# Designing an antibody Fv against small ribosomal subunit protein uS19c

The target is eukaryotic small ribosomal subunit protein uS19c: MARSLWKGPFIAHGIIKKTIFENYTQKNLVIKSYSRRSVILPQWVGFLFEVYNGRKFVSFVITEHMVHHKLGEFASTRKSALYVKT

The starting Fv, numbered sequentially along each chain (H: heavy, L: light; target residues take no prefix): VH: EVQLVESGGALVQPGRSLRLSCAASGFDFSLYEMHWVRQAPGKGLEWVSGIDGLGGSTGYADSVKGRFTISRDNAKNSLYLQVNSLRAEDTALYYCVKRQYVLILPDLEIVVDSYWGQGTLVTVSS VL: DIVMTQFPLSLPVTPGEPASISCRSSQSLQILEGLDSLDWYLQKPGQSPQLLIYLASNRYSGVPDRFSGSGSGTDFTLKISRVEAEDVGVYYCMQNIPPITFGQGTRLEIK

Predicted starting complex, target first:
Amino acid sequence: MARSLWKGPFIAHGIIKKTIFENYTQKNLVIKSYSRRSVILPQWVGFLFEVYNGRKFVSFVITEHMVHHKLGEFASTRKSALYVKT
Amino acid sequence: EVQLVESGGALVQPGRSLRLSCAASGFDFSLYEMHWVRQAPGKGLEWVSGIDGLGGSTGYADSVKGRFTISRDNAKNSLYLQVNSLRAEDTALYYCVKRQYVLILPDLEIVVDSYWGQGTLVTVSS
Amino acid sequence: DIVMTQFPLSLPVTPGEPASISCRSSQSLQILEGLDSLDWYLQKPGQSPQLLIYLASNRYSGVPDRFSGSGSGTDFTLKISRVEAEDVGVYYCMQNIPPITFGQGTRLEIK
């Protein structure tokens, strides 16, 4: 199996999460990414992400259901057009 | 663009109550921790209270515990501070503050975002 | 609570000359090796506080490079290499290990 580029940022992020922010400011950390192609890792669950979609940053919290999907799947351009149901 | 606009400050007598409000825009309000910071006239800054994005976790300075209550209405993008049993020492300009650490991928650079409103003035005088 | 102590509290400076403000904390602010949870704010007359330096030594976006921060652990310094008229105001150090606390402020004036 070829190694994926997604592991590099994950390893560094996981180390920072465990050593720096869990002890001091975990609730006040935002993770900012310009990459829509990054695969969501299990260790990211519970963090607030701001992900660039080509126009603006879209904010969302990583949930367990998002793991192994790509960040871009959750950073769609928000449209004001409403799918109407009651 | 992030905007924070405070309101509800007034001149009141000691022992009375006020509700301070902060209207937030330019970001997804429900996801972010928010704070109140105050500044007495001619004095320094004092952190008053903080609340997480869902409203489940709150914190208070010792000087206001039991008298002040922070809350938020995420549907209205609004932060509140209920200020009860007001004293002369509570006279201050009250700021609404959005501040967080930001980790930028992939470089792992850590920065801080910091946004302050204009403040709303509470004057407690007999 | 972590007590933040600034000195001097009043700092008259001749324009074009350097200025230095110290901040001391009652406990270490180090959150990781080389990373300290200490910020500097400037409040210009009639304005809200604005961030200058975050995490001890990093300039916030748009802050001139005549401003620099240094220090670690419990002792921190803000330096202005050449003071300009627009630098007048009150400087606060702030620590962000909950609960947030501020220094008393240093009022910088042109003399």
């Amino acid at each position: 199996m070829a190694r994926s580029l997604w592991k590099g940022p994950f390893i560094a992020h996981g180390i920072i999460k465990k050593t720096i922010f869990e002890n001091y400011t975990q609730k006040n950390l935002v993770i900012k990414s310009y990459s829509r192609r990054s695969v969501i890792l299990p260790q990211w669950v519970g963090f607030l992400f701001e992900v660039y979609n080509g126009r603006k940053f879209v904010s969302f919290v990583i949930t367990e259901h998002m793991v192994h999907h790509k960040l871009g799947e959750f950073a769609s351009t928000r449209k004001s057009a409403l799918y109407v149901k009651t | 663009e992030v905007q924070l606009v405070e309101s509800g400050g007034a001149l009141v007598q000691p022992g009375r109550s006020l509700r301070l409000s902060c209207a937030a825009s330019g970001f997804d309000f429900s996801l972010y921790e928010m704070h109140w910071v105050r500044q007495a006239p001619g004095k320094g800054l004092e952190w008053v209270s903080g609340i997480d994005g869902l409203g489940g976790s709150t914190g208070y300075a010792d000087s206001v515990k039991g008298r002040f209550t922070i809350s938020r209405d995420n549907a209205k993008n609004s932060l509140y501070l209920q200020v009860n049993s007001l004293r002369a020492e509570d006279t201050a300009l009250y700021y609404c503050v959005k501040r967080q650490y930001v980790l930028i991928l992939p470089d792992l650079e850590i920065v801080v975002d910091s946004y302050w409103g204009q403040g709303t003035l509470v004057t407690v005088s007999s | 609570d972590i007590v933040m102590t600034q000195f001097p509290l009043s700092l008259p400076v001749t324009p074009g000359e350097p200025a230095s403000i110290s901040c001391r904390s009652s406990q270490s602010l180090q959150i990781l090796e080389g990373l300290d949870s200490l910020d500097w704010y400037l409040q210009k007359p009639g304005q809200s506080p604005q961030l200058l330096i975050y995490l001890a030594s990093n300039r916030y976006s748009g802050v001139p490079d005549r401003f620099s921060g240094s220090g670690s652990g419990t002792d921190f310094t803000l330096k202005i290499s050449r003071v300009e008229a627009e630098d007048v105001g009150v400087y606060y150090c702030m620590q962000n290990i909950p609960p947030i606390t501020f220094g008393q402020g240093t009022r910088l004036e042109i003399k």

Nothing here has been tested at the bench: all structures and binding outcomes are computed predictions.

## Step 1

What follows from changing H:Tyr32 to Ala in CDR-H1 and H:Ile104 to Val in CDR-H3?

Predicted affinity falls sharply, and the starting design remains the parent. H:Tyr32 lies against Val30 and Leu48 and hydrogen-bonds to Glu50 and Ser59, whereas H:Ile104 only grazes the target. Losing the ring is the likelier cause, though the variant cannot be placed reliably.

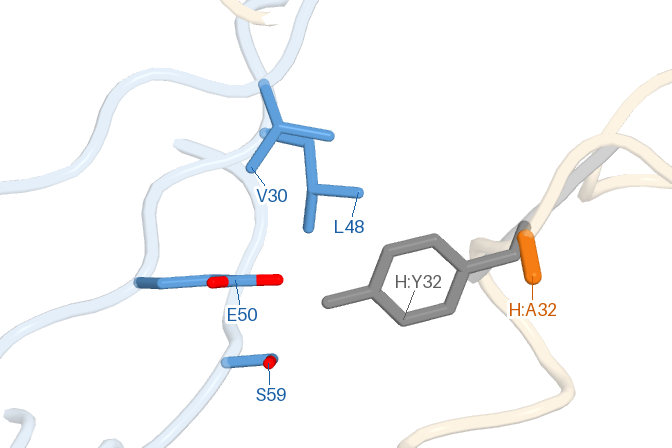
H:Tyr32 to Ala, laid onto the parent's pose, with the old side chain gray, the new one orange, and target Val30, Leu48, Glu50 and Ser59 blue. These views use one predicted model apiece and draw its polar contacts as dashes; the description keeps to bonds found in a majority of the models.

## Step 2

How does the design fare with H:Leu54 to Arg in CDR-H2 and H:Pro106 to Glu in CDR-H3?

It is a better predicted binder, and both changes carry forward. The proline has no stable contact, but in a shifted pose the glutamate hydrogen-bonds to Ser33 and the backbone of Tyr34 and Ser35. Carboxylates suit exposed loop amides, which probably explains the gain, since position H:54 stays unengaged.

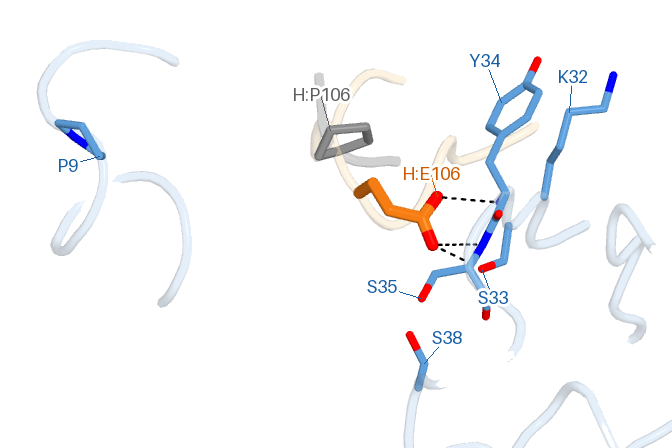
H:Pro106 to Glu, with target Ser33, Tyr34 and Ser35.

## Step 3

What do H:Ile104 to Asn and H:Leu105 to Val, neighbors in CDR-H3, do?

The calculation disfavors them, so the parent stays. The pose moves, and valine keeps the backbone bond to Lys32 and contact with Ser33 but misses Ile31 and Trp44. Asparagine loosens the packing on Tyr34. Either loss of nonpolar contact could be responsible.

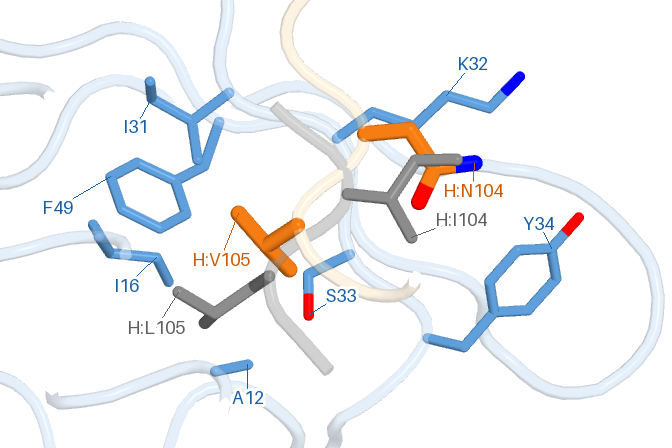
H:Leu105 to Val and H:Ile104 to Asn, with target Ile31, Lys32, Ser33 and Tyr34.

## Step 4

What about H:Tyr32 to Ile with H:Glu106 to Tyr?

By the model, this variant is far less likely to bind, and it is dropped. Isoleucine only brushes Val30 and Leu48 and cannot supply tyrosine's hydrogen bonds. H:Tyr106 gives up the bonds around Ser33 for faint contact with Leu5, Gly8 and Pro9. Both sites may contribute to the loss.

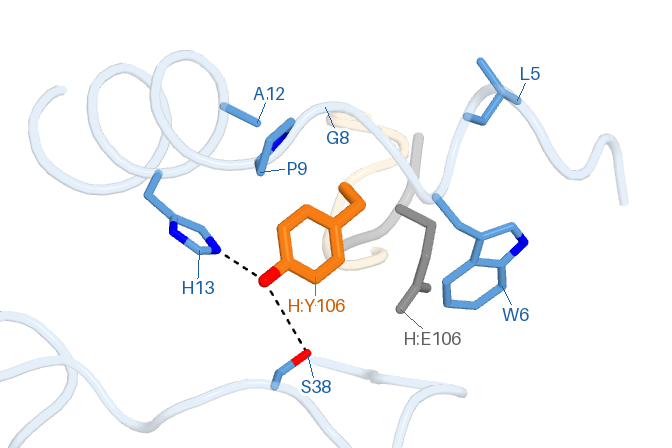
H:Glu106 to Tyr, with the parent laid onto the new pose, near target Leu5, Gly8 and Pro9.

## Step 5

How does the model respond to H:Leu105 to Asn plus L:Ile31 to Thr in CDR-L1?

The result is a much poorer predicted binder, and neither change is kept. In an altered pose, asparagine retains Ile31 and the Lys32 backbone bond but loses Ser33 and Trp44. L:Ile31 has little contact to lose, so a polar amide in a hydrophobic site is the main suspect.

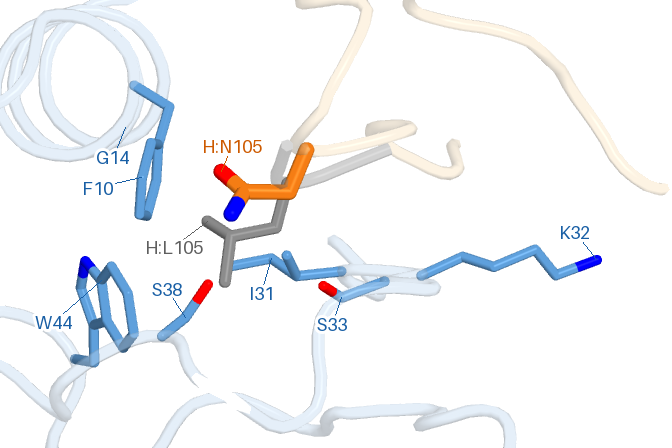
H:Leu105 to Asn, with target Ile31, Lys32, Ser33 and Trp44.

## Step 6

What comes of H:Gly55 to Asp in CDR-H2 and H:Arg99 to Tyr in CDR-H3?

Predicted affinity rises, making this the parent. Neither old residue holds the target, and of the new ones only tyrosine skims Asn28. The benefit may be indirect: the pose adjusts, H:Arg54 bonds to the Gly46 backbone, H:Asp28 meets Ser59, and H:Asp113 no longer sits near the like-charged Glu50.

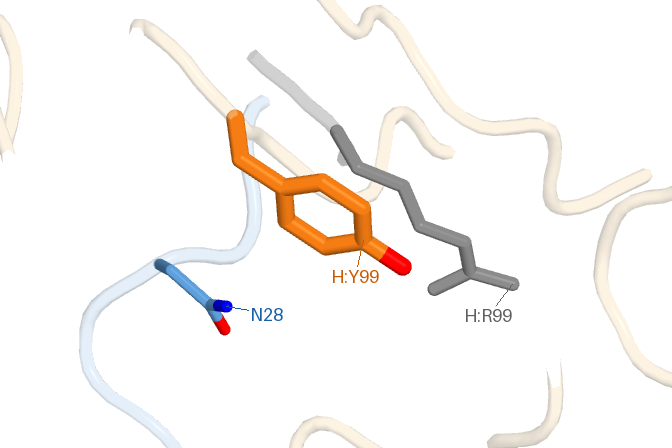
H:Arg99 to Tyr, with target Asn28.

## Step 7

What is the effect of H:Asp107 to Glu in CDR-H3 and L:Ile97 to Val in CDR-L3?

Predicted affinity hardly moves, and the parent stands. Neither acid at H:107 finds a lasting partner, and valine sheds only a glancing contact with Gln26. These conservative changes appear to fall outside the core interface.

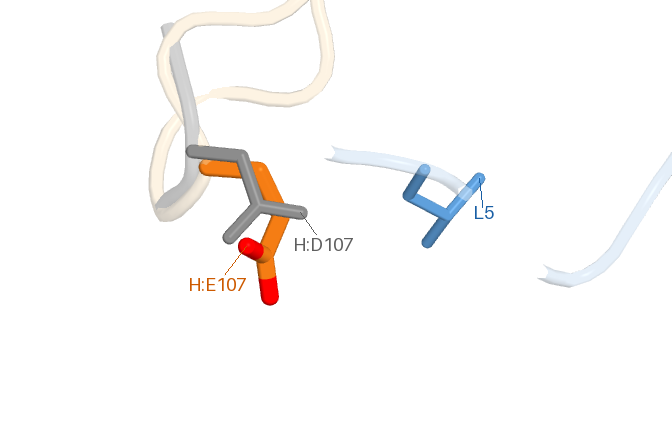
H:Asp107 to Glu, with the parent laid onto the new pose, near target Leu5.

## Step 8

Where do H:Tyr32 to Phe and H:Arg54 to Lys lead?

The calculation has no clear preference, so the parent is retained. Phenylalanine still covers Val30, Leu48 and Glu50 without the hydroxyl's hydrogen bonds, while lysine preserves the Gly46 bond and reaches Val61. Alongside steps 1 and 4, this suggests that the ring matters more than its hydroxyl.

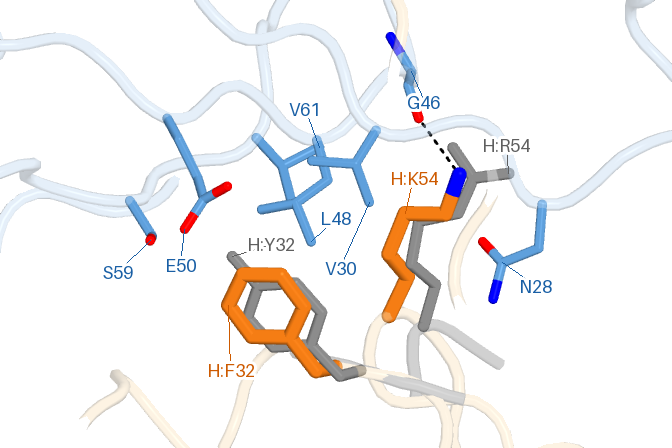
H:Tyr32 to Phe and H:Arg54 to Lys, with target Val30, Gly46, Leu48, Glu50 and Val61.

## Step 9

How do H:Ile104 to Leu and L:Ile97 to Pro compare with the parent?

The variant is about as likely to bind, by the model, and is set aside. Marginal contacts firm up, leucine's with Lys32 and proline's with Gln26. However, H:Asp28 leaves Ser59 and H:Glu106 loses its packing against Tyr34, perhaps cancelling any gain.

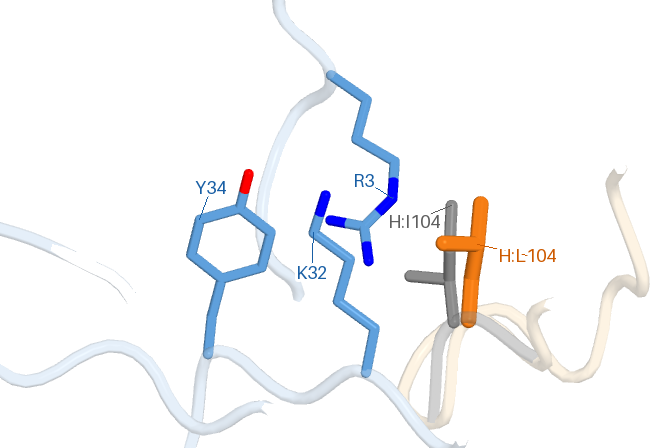
H:Ile104 to Leu, with target Arg3, Lys32 and Tyr34.

## Step 10

What happens with H:Asp28 to Tyr in CDR-H1 and H:Tyr101 to Met in CDR-H3?

Predicted affinity stays level, and neither is adopted. H:Tyr28 adds Val58 to the existing Ser59 contact. Methionine keeps the backbone bond to Val30 but loses the one to Asn28, and leans on Tyr24 instead of Asn28 and Leu29. The trade seems even.

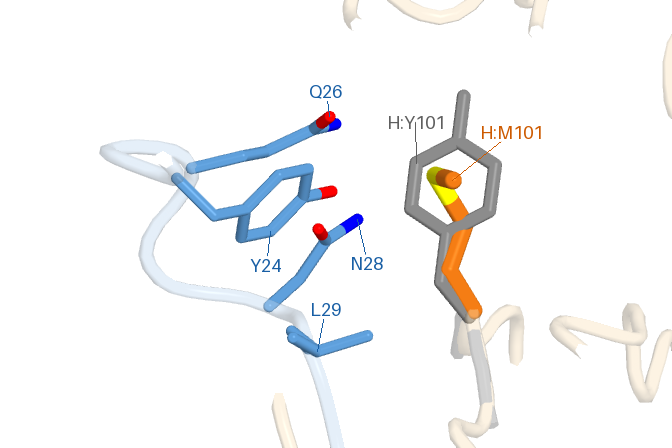
H:Tyr101 to Met, with target Tyr24, Asn28 and Leu29.

## Step 11

What results from H:Leu31 to Tyr in CDR-H1 and L:Ile31 to Phe?

This is a comparable predicted binder, leaving the parent in place. Tyrosine keeps leucine's contacts with Leu48 and Ser59 and extends along the strand to Phe60 and Val61, while phenylalanine settles against Tyr24. The contacts do not explain why the broader coverage earns nothing.

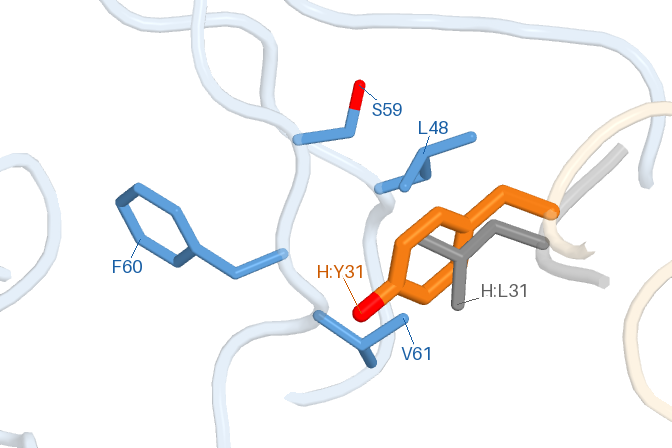
H:Leu31 to Tyr, with target Leu48, Ser59, Phe60 and Val61.

## Step 12

How do H:Asp52 to Asn in CDR-H2 and L:Ile97 to Thr turn out?

They are neither favored nor disfavored by the calculation, and are not kept. As the pose shifts, H:52 swaps a light touch on Lys27 for packing against Gln26, and L:97 loses its slight hold on Gln26. These loop contacts seem to carry little weight.

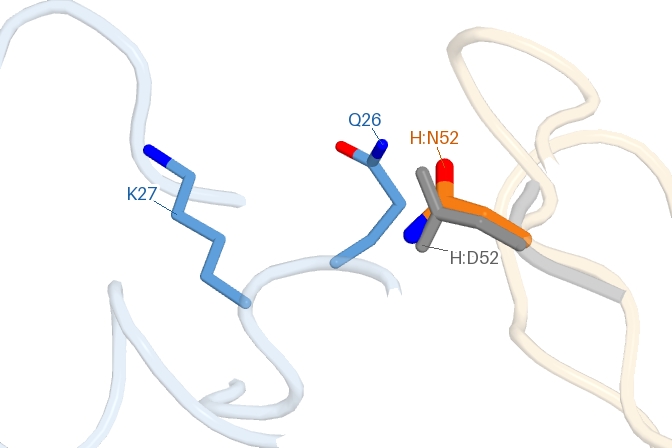
H:Asp52 to Asn, with the parent laid onto the new pose, near target Gln26 and Lys27.

## Step 13

What does the model make of H:Tyr101 to Ile and H:Ile110 to Leu, both in CDR-H3?

The calculation favors the pair, which forms the new parent. Isoleucine keeps the backbone bonds to Asn28 and Val30 and still rests on Leu29, and its β-branching may suit this strand pairing. H:Leu110 reaches Ile20 on a target helix, where H:Ile110 has no stable contact. Either could supply the gain.

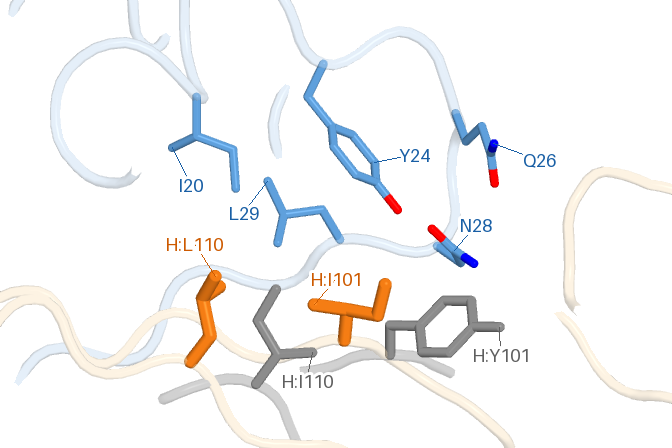
H:Tyr101 to Ile and H:Ile110 to Leu, with target Ile20, Asn28 and Leu29.

## Step 14

What follows from H:Arg54 to Leu and H:Asp55 to Tyr?

Predicted affinity falls, so the charged residues stay. In this parent, H:Arg54 bonds to the Gly46 backbone and H:Asp55 forms a salt bridge with Lys27. Leucine preserves only the Val61 contact and tyrosine finds no firm partner, so the lost polar interactions are a plausible cause.

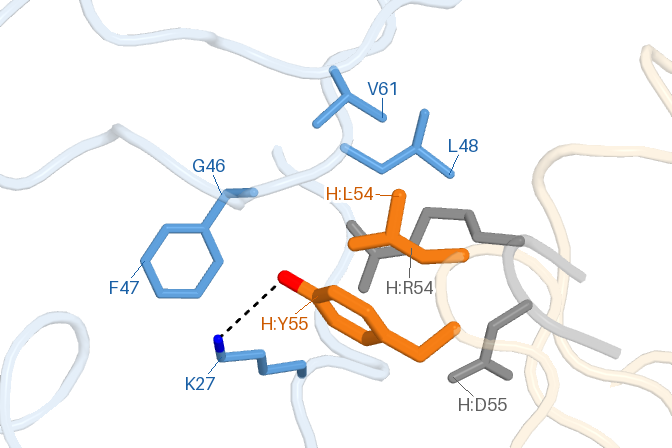
H:Arg54 to Leu and H:Asp55 to Tyr, with target Lys27, Gly46 and Val61.

## Step 15

How does the design fare with H:Leu31 to Ala and, in CDR-H3, H:Leu103 to Ile?

It is strongly disfavored by the calculation and discarded. Alanine scarcely reaches Leu48 and Ser59. Isoleucine keeps the backbone bonds to Val30 and Lys32 but exchanges Phe21 and Ile31 for Ile16. The bonds from H:Tyr32 to Ser59 and H:Ile101 to Asn28 also disappear, suggesting a poorer fit in both loops.

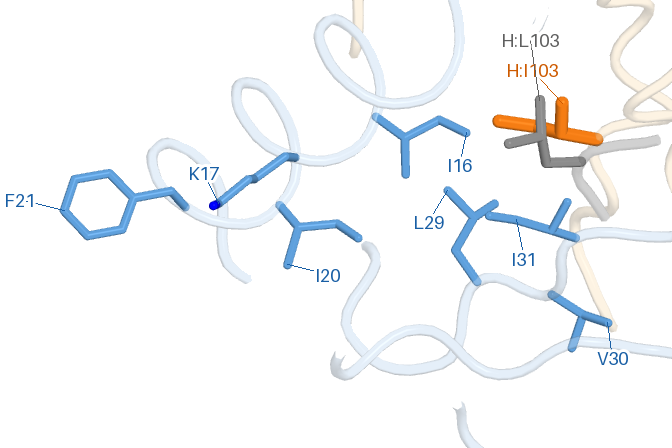
H:Leu103 to Ile, with target Ile16, Phe21 and Ile31.

## Step 16

What about H:Asp52 to Glu together with H:Leu103 to Ala?

Binding is less likely, by the model, and the parent holds. The longer acid gains a salt bridge with Lys27, but alanine, though still paired through its backbone, cannot reach Phe21 or Ile31. The hydrophobic loss apparently outweighs the new charge pair.

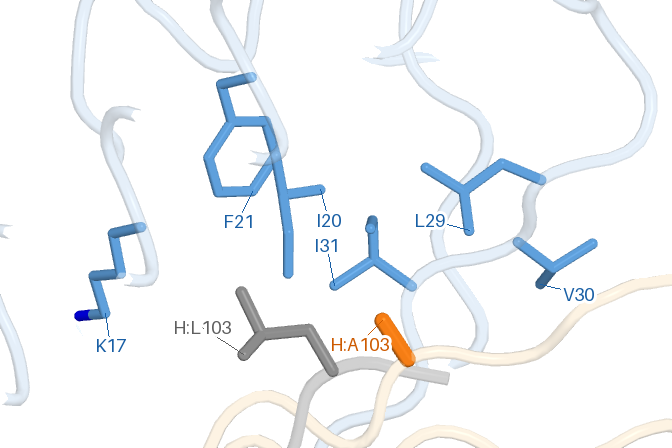
H:Leu103 to Ala, with target Phe21, Val30 and Ile31.

## Step 17

What if H:Asp28 to Arg accompanies H:Leu103 to Ile?

The variant is a poorer predicted binder and is not kept. Arginine adds a bond to the Ser59 backbone. Isoleucine touches Ile20, Leu29 and Ile31 but misses Phe21, and H:Tyr32 loses packing against Val30 and Glu50. Every H:103 replacement loses Phe21, which points to leucine's shape, though none is tested alone.

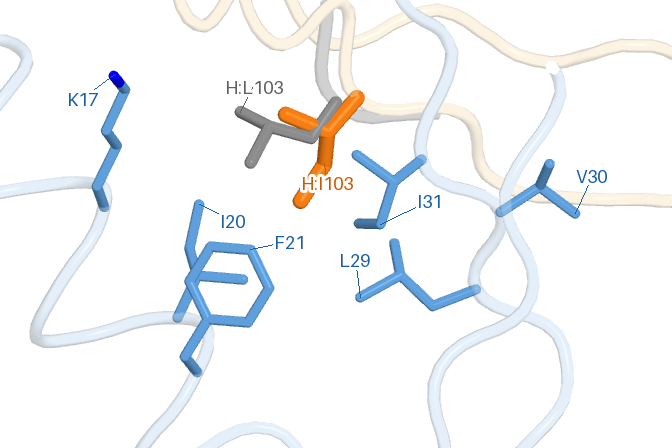
H:Leu103 to Ile, with target Ile20, Phe21, Leu29 and Ile31.

## Step 18

What comes of L:Gly34 to Ala in CDR-L1 and L:Asn96 to Ser in CDR-L3?

Predicted affinity is essentially unchanged, and the parent remains. Alanine loses glycine's faint contact with Ile16, and serine, like asparagine, merely skims Gln26 and Asn28. Both positions look peripheral.

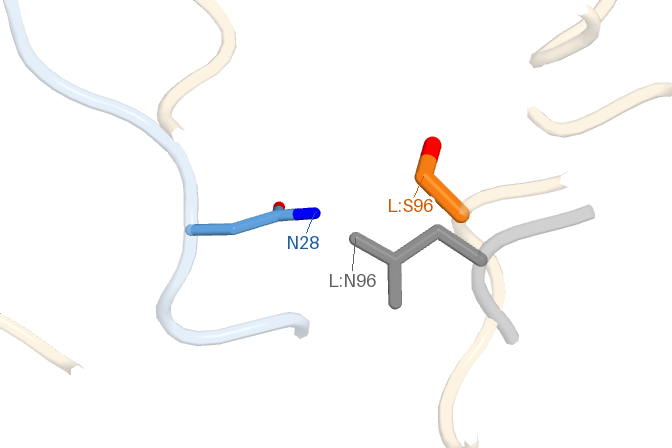
L:Asn96 to Ser, with target Asn28.

## The final design and what the target wants

The best design comes from step 13 and is a far better predicted binder than the start, with a confidently modelled interface. It carries H:Leu54 to Arg, H:Gly55 to Asp, H:Arg99 to Tyr, H:Tyr101 to Ile, H:Pro106 to Glu and H:Ile110 to Leu.

Its sequence is: VH: EVQLVESGGALVQPGRSLRLSCAASGFDFSLYEMHWVRQAPGKGLEWVSGIDGRDGSTGYADSVKGRFTISRDNAKNSLYLQVNSLRAEDTALYYCVKYQIVLILEDLELVVDSYWGQGTLVTVSS VL: DIVMTQFPLSLPVTPGEPASISCRSSQSLQILEGLDSLDWYLQKPGQSPQLLIYLASNRYSGVPDRFSGSGSGTDFTLKISRVEAEDVGVYYCMQNIPPITFGQGTRLEIK

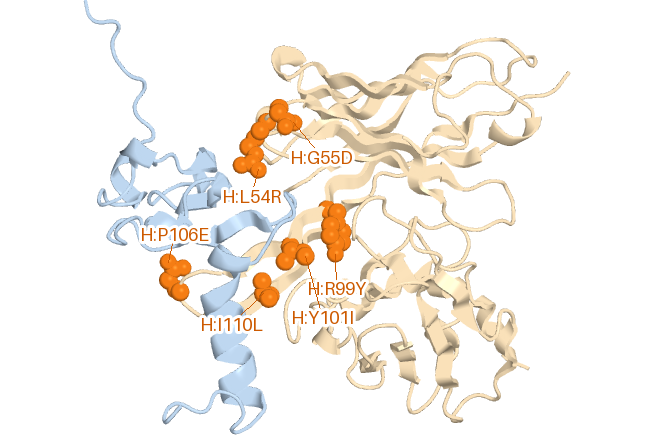
The final complex, with the target pale blue, the binder pale orange, and side chains that differ from the start as orange spheres.

The predictions favor a CDR-H3 whose backbone pairs with the target from Asn28 to Lys32 through H:101, H:103 and H:105. Hydrophobic side chains suit this face: isoleucine at H:101 on Leu29, leucines at H:103 and H:105 among Phe21, Ile31 and Trp44, and leucine at H:110 on Ile20. Beside them, the model prefers an aromatic ring at H:32 and a sizable side chain at H:31, both over Leu48.

Around this core, it favors glutamate at H:106 for Ser33 to Ser35, arginine or lysine at H:54 for the Gly46 backbone, and aspartate at H:55 for Lys27. Because the changes come in pairs, these individual preferences are inferences. The predictions argue against removing the H:32 ring, shrinking H:31, stripping those polar contacts, or replacing the leucines at H:103 and H:105 with smaller, β-branched or polar residues.